Our target was chorismate mutase from a Spirochaetales bacterium: MESRVVAIRGAIQIAEDSCTAIGEATGRLFHAICMANTLLEEEMISIMFSLTPDLKSMNPATALRRNYPSIMVPLFCTQEAVIEGMLPRTIRVIIHCYSTREEIKHIYLDGAATLRRDLENNYS

We started from this nanobody, numbered sequentially along its chain: QVQLQESGGGLVQAGGSLRLSCAASGSIPSKYAMTWYRQAPGKQREWVATMNSDGRTSYASSVEGRFTLSRDNAKNTVYLQMNSLKPEDTAVYYCNLLDRNGQYWGQGTQVTVSS

Every structure and outcome here came from computational predictions of the binding interface, and none was measured.

## Candidate 1: Arg100Ile

The predicted effect of Arg100Ile, in the binder's CDR3, on binding was negative. A positive charge gave way to a hydrophobic branch, but neither version docked reliably, so contacts could not tell us why.

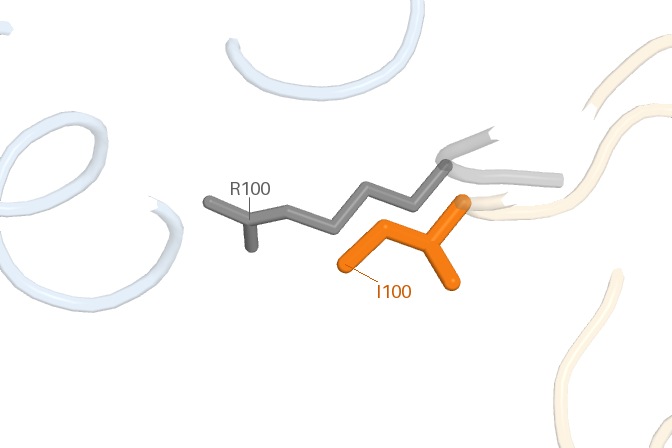
Arg100Ile, with the old binder overlaid on the new pose, the old side chain gray and the new orange; target residues, blue elsewhere, are too distant to appear. Each close-up shows one of several predicted models, with close polar atoms joined by dashes; a bond that most other predictions lack is treated as absent in the text.

## Candidate 2: Asn101Tyr

Were the binder to take on Asn101Tyr, also in CDR3, the predicted result would be a loss of binding. With either the small amide or the aromatic ring, the binder's placement was uncertain, leaving the loss unexplained.

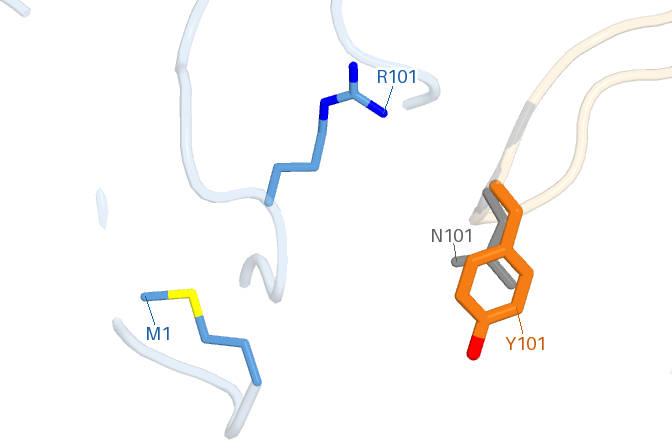
Asn101Tyr with target Met1 and Arg101.

## Candidate 3: Asp99His

Asp99His, in CDR3, was a large predicted gain for binding. A credible pose emerged, with His99 just grazing target Thr38 and Leu40. Such light contact explained little, though removing a negative charge near the target's Glu41, Glu42 and Glu43 may have helped. This became the working design.

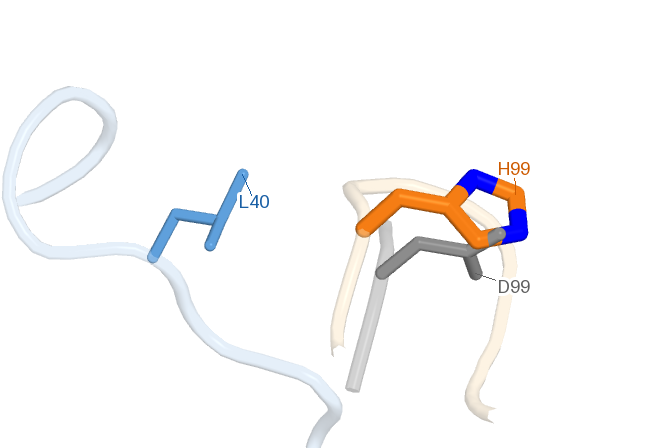
Asp99His beside target Leu40.

## Candidate 4: Ser58Val

That brought us to Ser58Val, in CDR2: predicted binding worsened sharply. Serine had rested against target Tyr68, whereas the valine variant could not be placed reliably. Perhaps a branched side chain fitted poorly there.

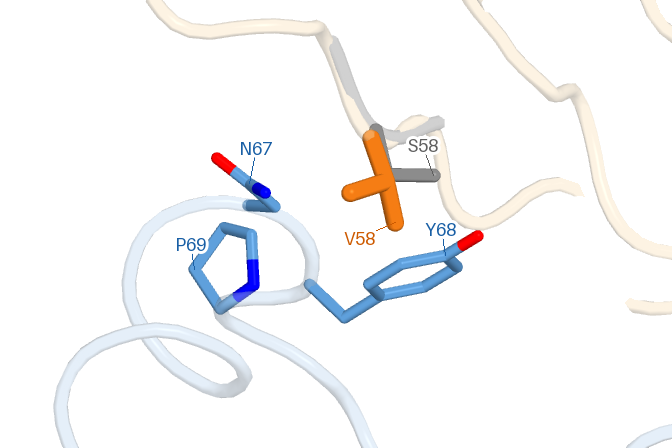
Ser58Val overlaid on the earlier pose, with target Asn67, Tyr68 and Pro69.

## Candidate 5: Asn52Asp

The Asn52Asp variant was predicted to bind far less avidly than the working design. This CDR2 asparagine had hydrogen-bonded to target Glu41, and with aspartate the pose became doubtful. Replacing a donor with a negative charge probably turned attraction into repulsion.

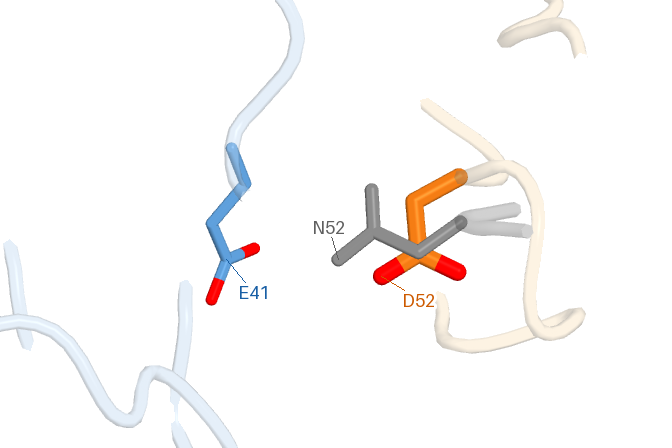
Asn52Asp beside target Glu41.

## Candidate 6: Arg100Tyr

The modelled effect of Arg100Tyr on binding was strongly negative. In the working design, this CDR3 arginine lay against target Glu43 and formed a salt bridge with it. Tyrosine could not supply that charge, which may explain why the docking became uncertain.

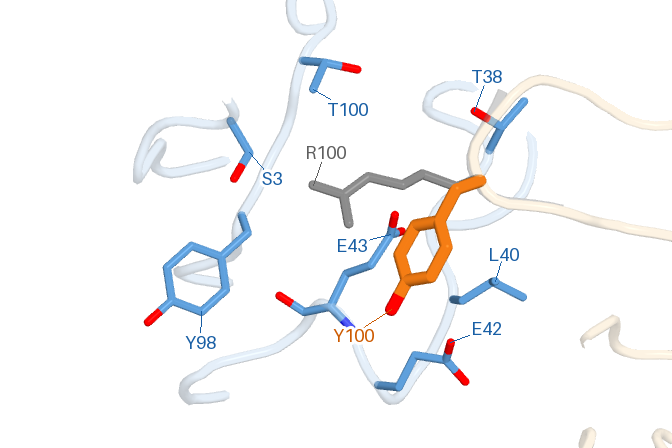
Arg100Tyr overlaid on the earlier pose, with target residues including Thr38, Leu40, Glu42 and Glu43.

## Candidate 7: Gly102Phe

Were the binder to take on Gly102Phe, in CDR3, we would expect a large loss of binding. Glycine had only brushed target Thr38, and phenylalanine left no dependable pose. The loop may have needed glycine's small size or flexibility.

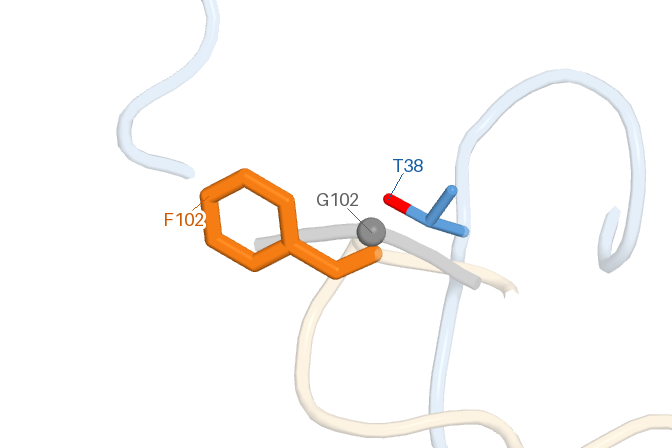
Gly102Phe overlaid on the earlier pose, beside target Thr38.

## Candidate 8: Leu98Asn

Leu98Asn, in CDR3, was a large predicted loss for binding. Leucine had nestled against target Thr38 and Leu40, while asparagine kept only Thr38. The polar amide apparently could not replace the hydrophobic contact between the two leucines.

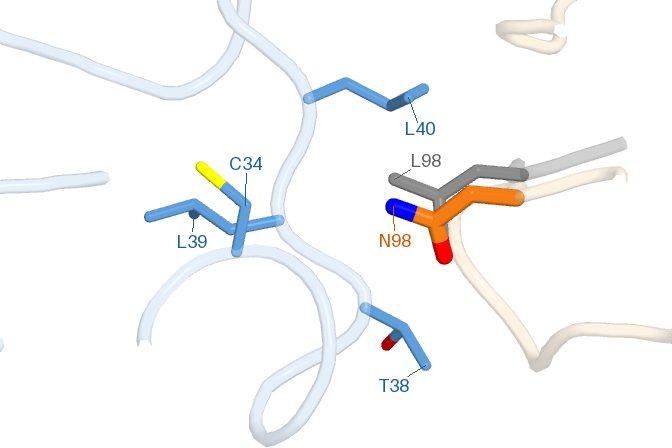
Leu98Asn with target Cys34, Thr38, Leu39 and Leu40.

## Candidate 9: Leu98Lys

Next came Leu98Lys at the same position: computed binding fell steeply. Leucine's fit against target Thr38 and Leu40 gave way to an unsettled pose. Lysine had the length, but its charge presumably suited this largely nonpolar patch poorly.

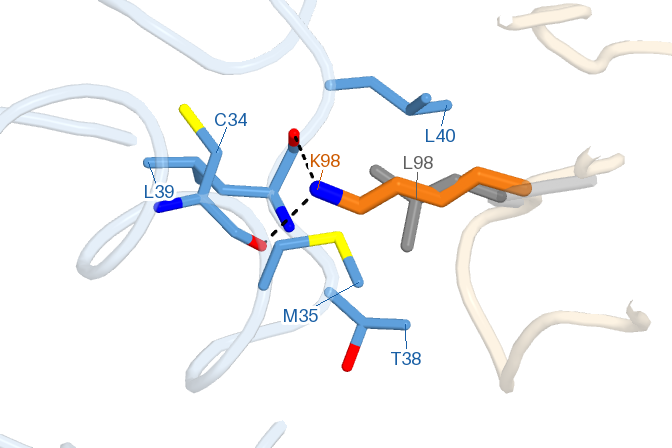
Leu98Lys with target Cys34, Met35, Thr38, Leu39 and Leu40.

## Candidate 10: Tyr32His

The Tyr32His variant, altered in CDR1, was predicted to bind more avidly than the working design. Both tyrosine and the smaller histidine merely skimmed target Leu40, so the contacts did not explain the gain. We carried His32 forward alongside His99.

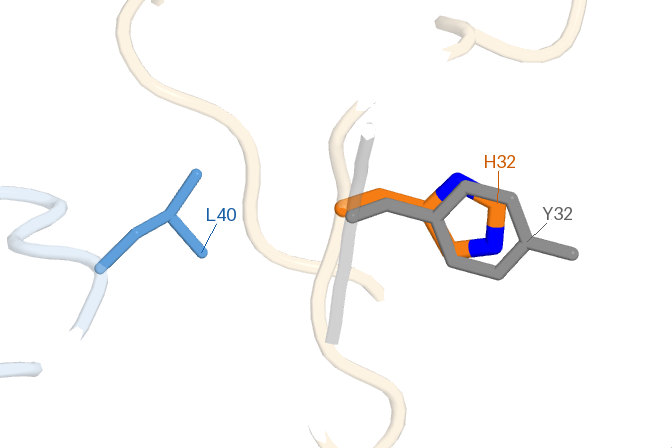
Tyr32His beside target Leu40.

## Candidate 11: Ser58Thr

The computed effect of Ser58Thr, in CDR2, on binding was strongly negative. Serine had sat against target Tyr68, and threonine left the pose in doubt despite keeping a hydroxyl. Like valine, it branches close to the backbone, again suggesting crowding.

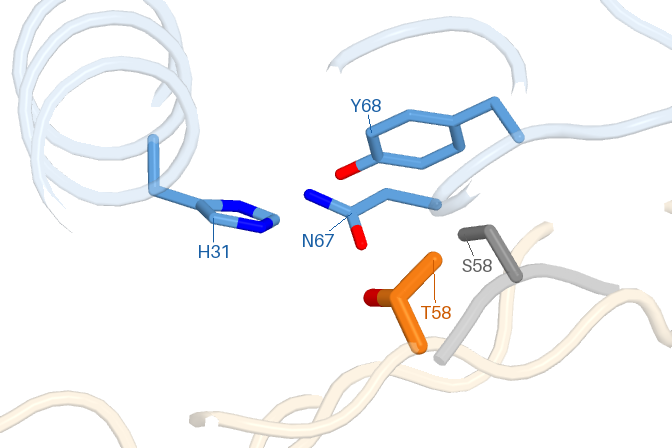
Ser58Thr with target His31, Asn67 and Tyr68.

## Candidate 12: Tyr59Phe

Were the binder to take on Tyr59Phe, predicted binding would be essentially unchanged. Both residues hydrogen-bonded to target Asn67 through the CDR2 backbone, which probably made the side-chain hydroxyl dispensable. The working design kept tyrosine.

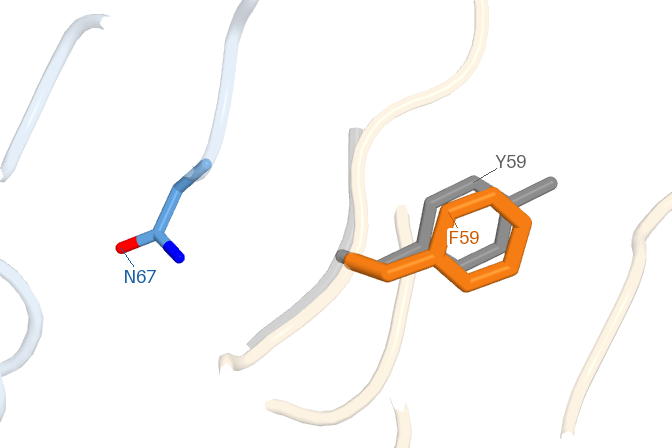
Tyr59Phe beside target Asn67.

## Candidate 13: Ala33Leu

Ala33Leu, in CDR1, was a heavy loss for modelled binding. Alanine had made glancing contact with target Leu40, and with leucine no convincing pose remained. There may have been too little room for the added bulk.

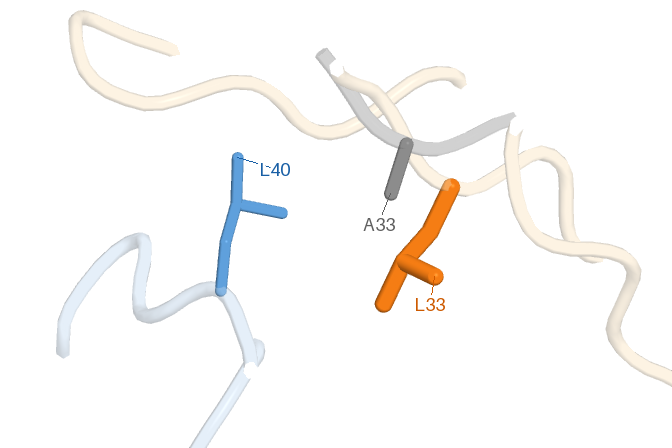
Ala33Leu beside target Leu40.

## Candidate 14: Ser53Gly

Then came Ser53Gly, in CDR2: predicted binding worsened greatly. Serine had hydrogen-bonded to target Glu42, while the glycine variant docked unreliably. Losing the hydroxyl, loosening the loop, or both could have been responsible.

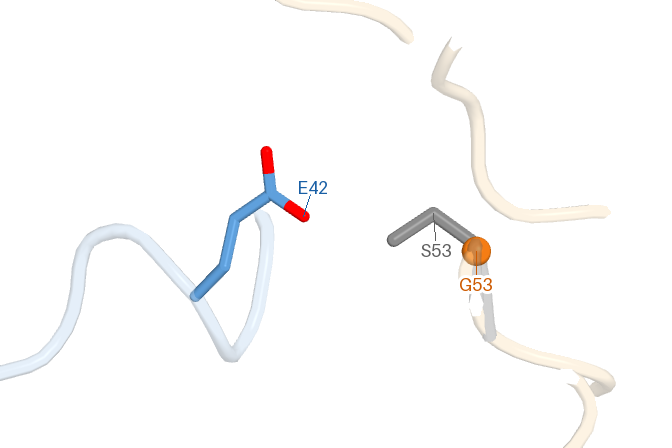
Ser53Gly overlaid on the earlier pose, beside target Glu42.

## Candidate 15: Leu98Ser

The Leu98Ser variant was predicted to bind much less avidly than the working design. By now this CDR3 leucine lay across target Thr38, Leu39 and Leu40. Serine gave no trustworthy pose, probably being too small and polar to cover that stretch.

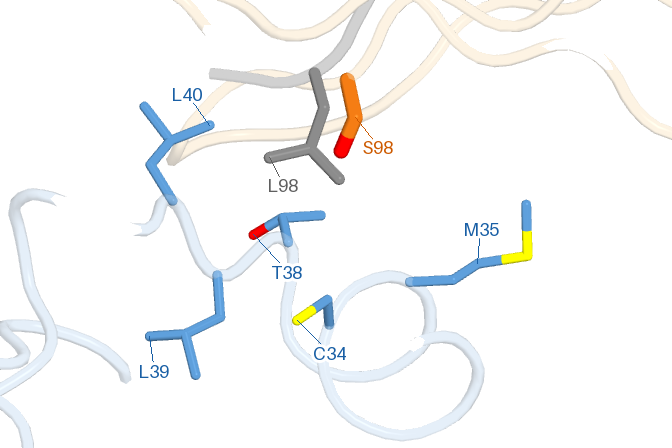
Leu98Ser with target Cys34, Met35, Thr38, Leu39 and Leu40.

## Candidate 16: Ser53Arg

The predicted effect of Ser53Arg, in CDR2, on binding was severely negative. Serine's hydrogen bond to target Glu42 gave way to an uncertain pose, even though arginine offered a complementary charge. Together with the glycine result, this suggested a need for a compact hydrogen-bonding side chain.

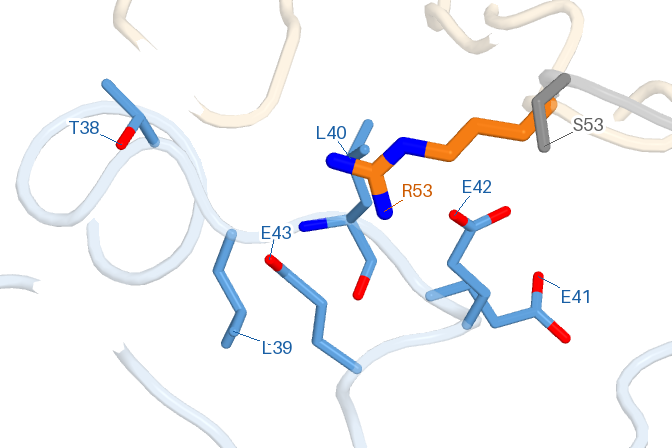
Ser53Arg overlaid on the earlier pose, with target Thr38 through Glu43.

## Candidate 17: Leu98Tyr

Were the binder to take on Leu98Tyr, in CDR3, the predicted result would be an improvement in binding. Tyrosine preserved leucine's packing against target Thr38, Leu39 and Leu40 and added a hydrogen bond to the Leu39 backbone. Its ring plausibly supplied the broad nonpolar surface that asparagine, lysine and serine lacked.

Elsewhere, target Tyr68 gained hydrogen bonds from binder Asn52 and Arg56, and packed against Arg56 while losing binder Trp47, so the benefit may not have been purely local. Tyr98 joined the working design.

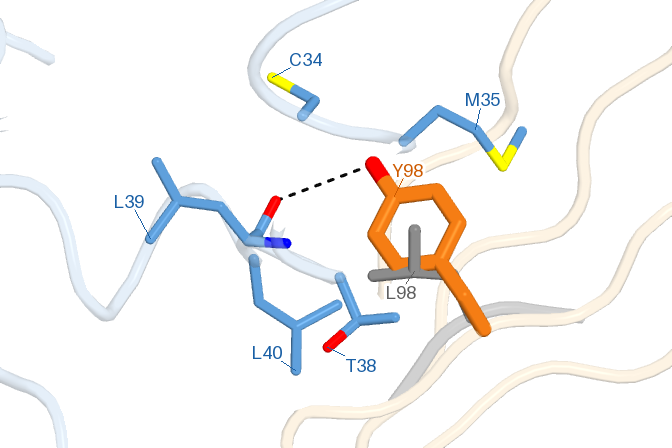
Leu98Tyr with target Cys34, Met35, Thr38, Leu39 and Leu40.

## Candidate 18: His32Tyr

His32Tyr, restoring the original CDR1 residue, was about binding-neutral in the prediction. Either ring only grazed target Leu40. Binder Lys31 gained a salt bridge with target Glu42, while binder Tyr98 lost its hydrogen bond to the target's Leu39 backbone, and these changes may have cancelled. We kept histidine.

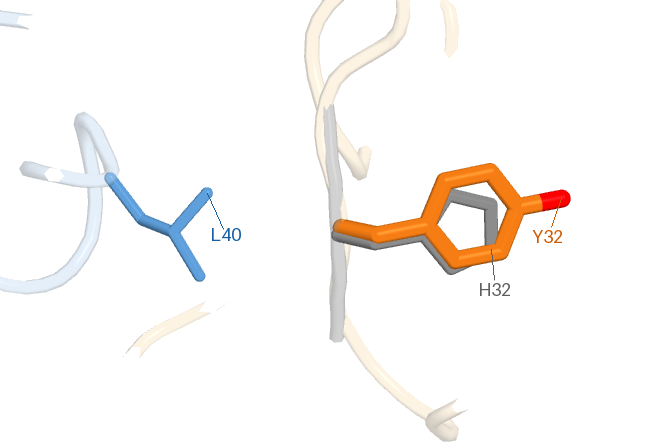
His32Tyr beside target Leu40.

## What the predictions favored

The best design combined Tyr32His, Leu98Tyr and Asp99His, and was predicted to bind far better than the start, with a confidently modelled interface: QVQLQESGGGLVQAGGSLRLSCAASGSIPSKHAMTWYRQAPGKQREWVATMNSDGRTSYASSVEGRFTLSRDNAKNTVYLQMNSLKPEDTAVYYCNLYHRNGQYWGQGTQVTVSS

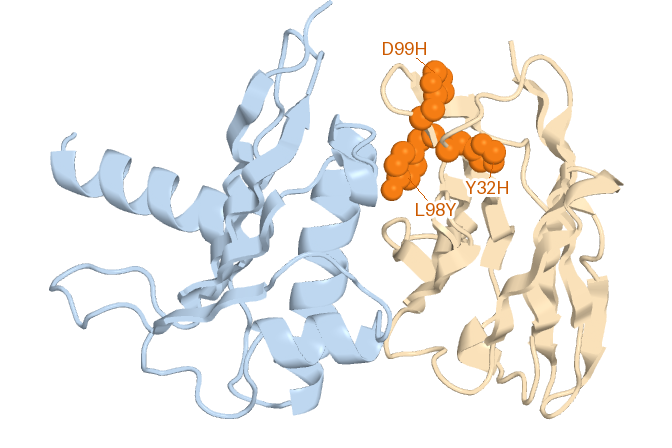
The final complex, with the target pale blue, the binder pale orange and the mutated side chains as orange spheres.

So what did this target want? Along its Thr38 to Leu40 loop, the predictions favored a large, uncharged side chain at binder position 98, with tyrosine ahead of leucine. They strongly preferred histidine to aspartate at 99, whereas histidine's edge at 32 disappeared once Tyr98 was present.

At the target's acidic stretch, they favored hydrogen-bond donors and well-placed positive charges: binder Asn52 and Arg56 for Glu41, Ser53 for Glu42, and Arg100 for Glu43.

Target Tyr68 suited a small, unbranched serine at binder position 58, while position 59 held target Asn67 through its backbone and accepted either tyrosine or phenylalanine. Binder Tyr37, Asn96 and Trp105 gathered around target Met35, and binder Trp47 met target His31 and Asn67, though no mutation tested those positions.

The predictions argued against a negative charge at binder position 52, branching at 58, added bulk at 33 or 102, glycine or arginine at 53, a small polar residue or lysine at 98, and giving up the positive charge at 100.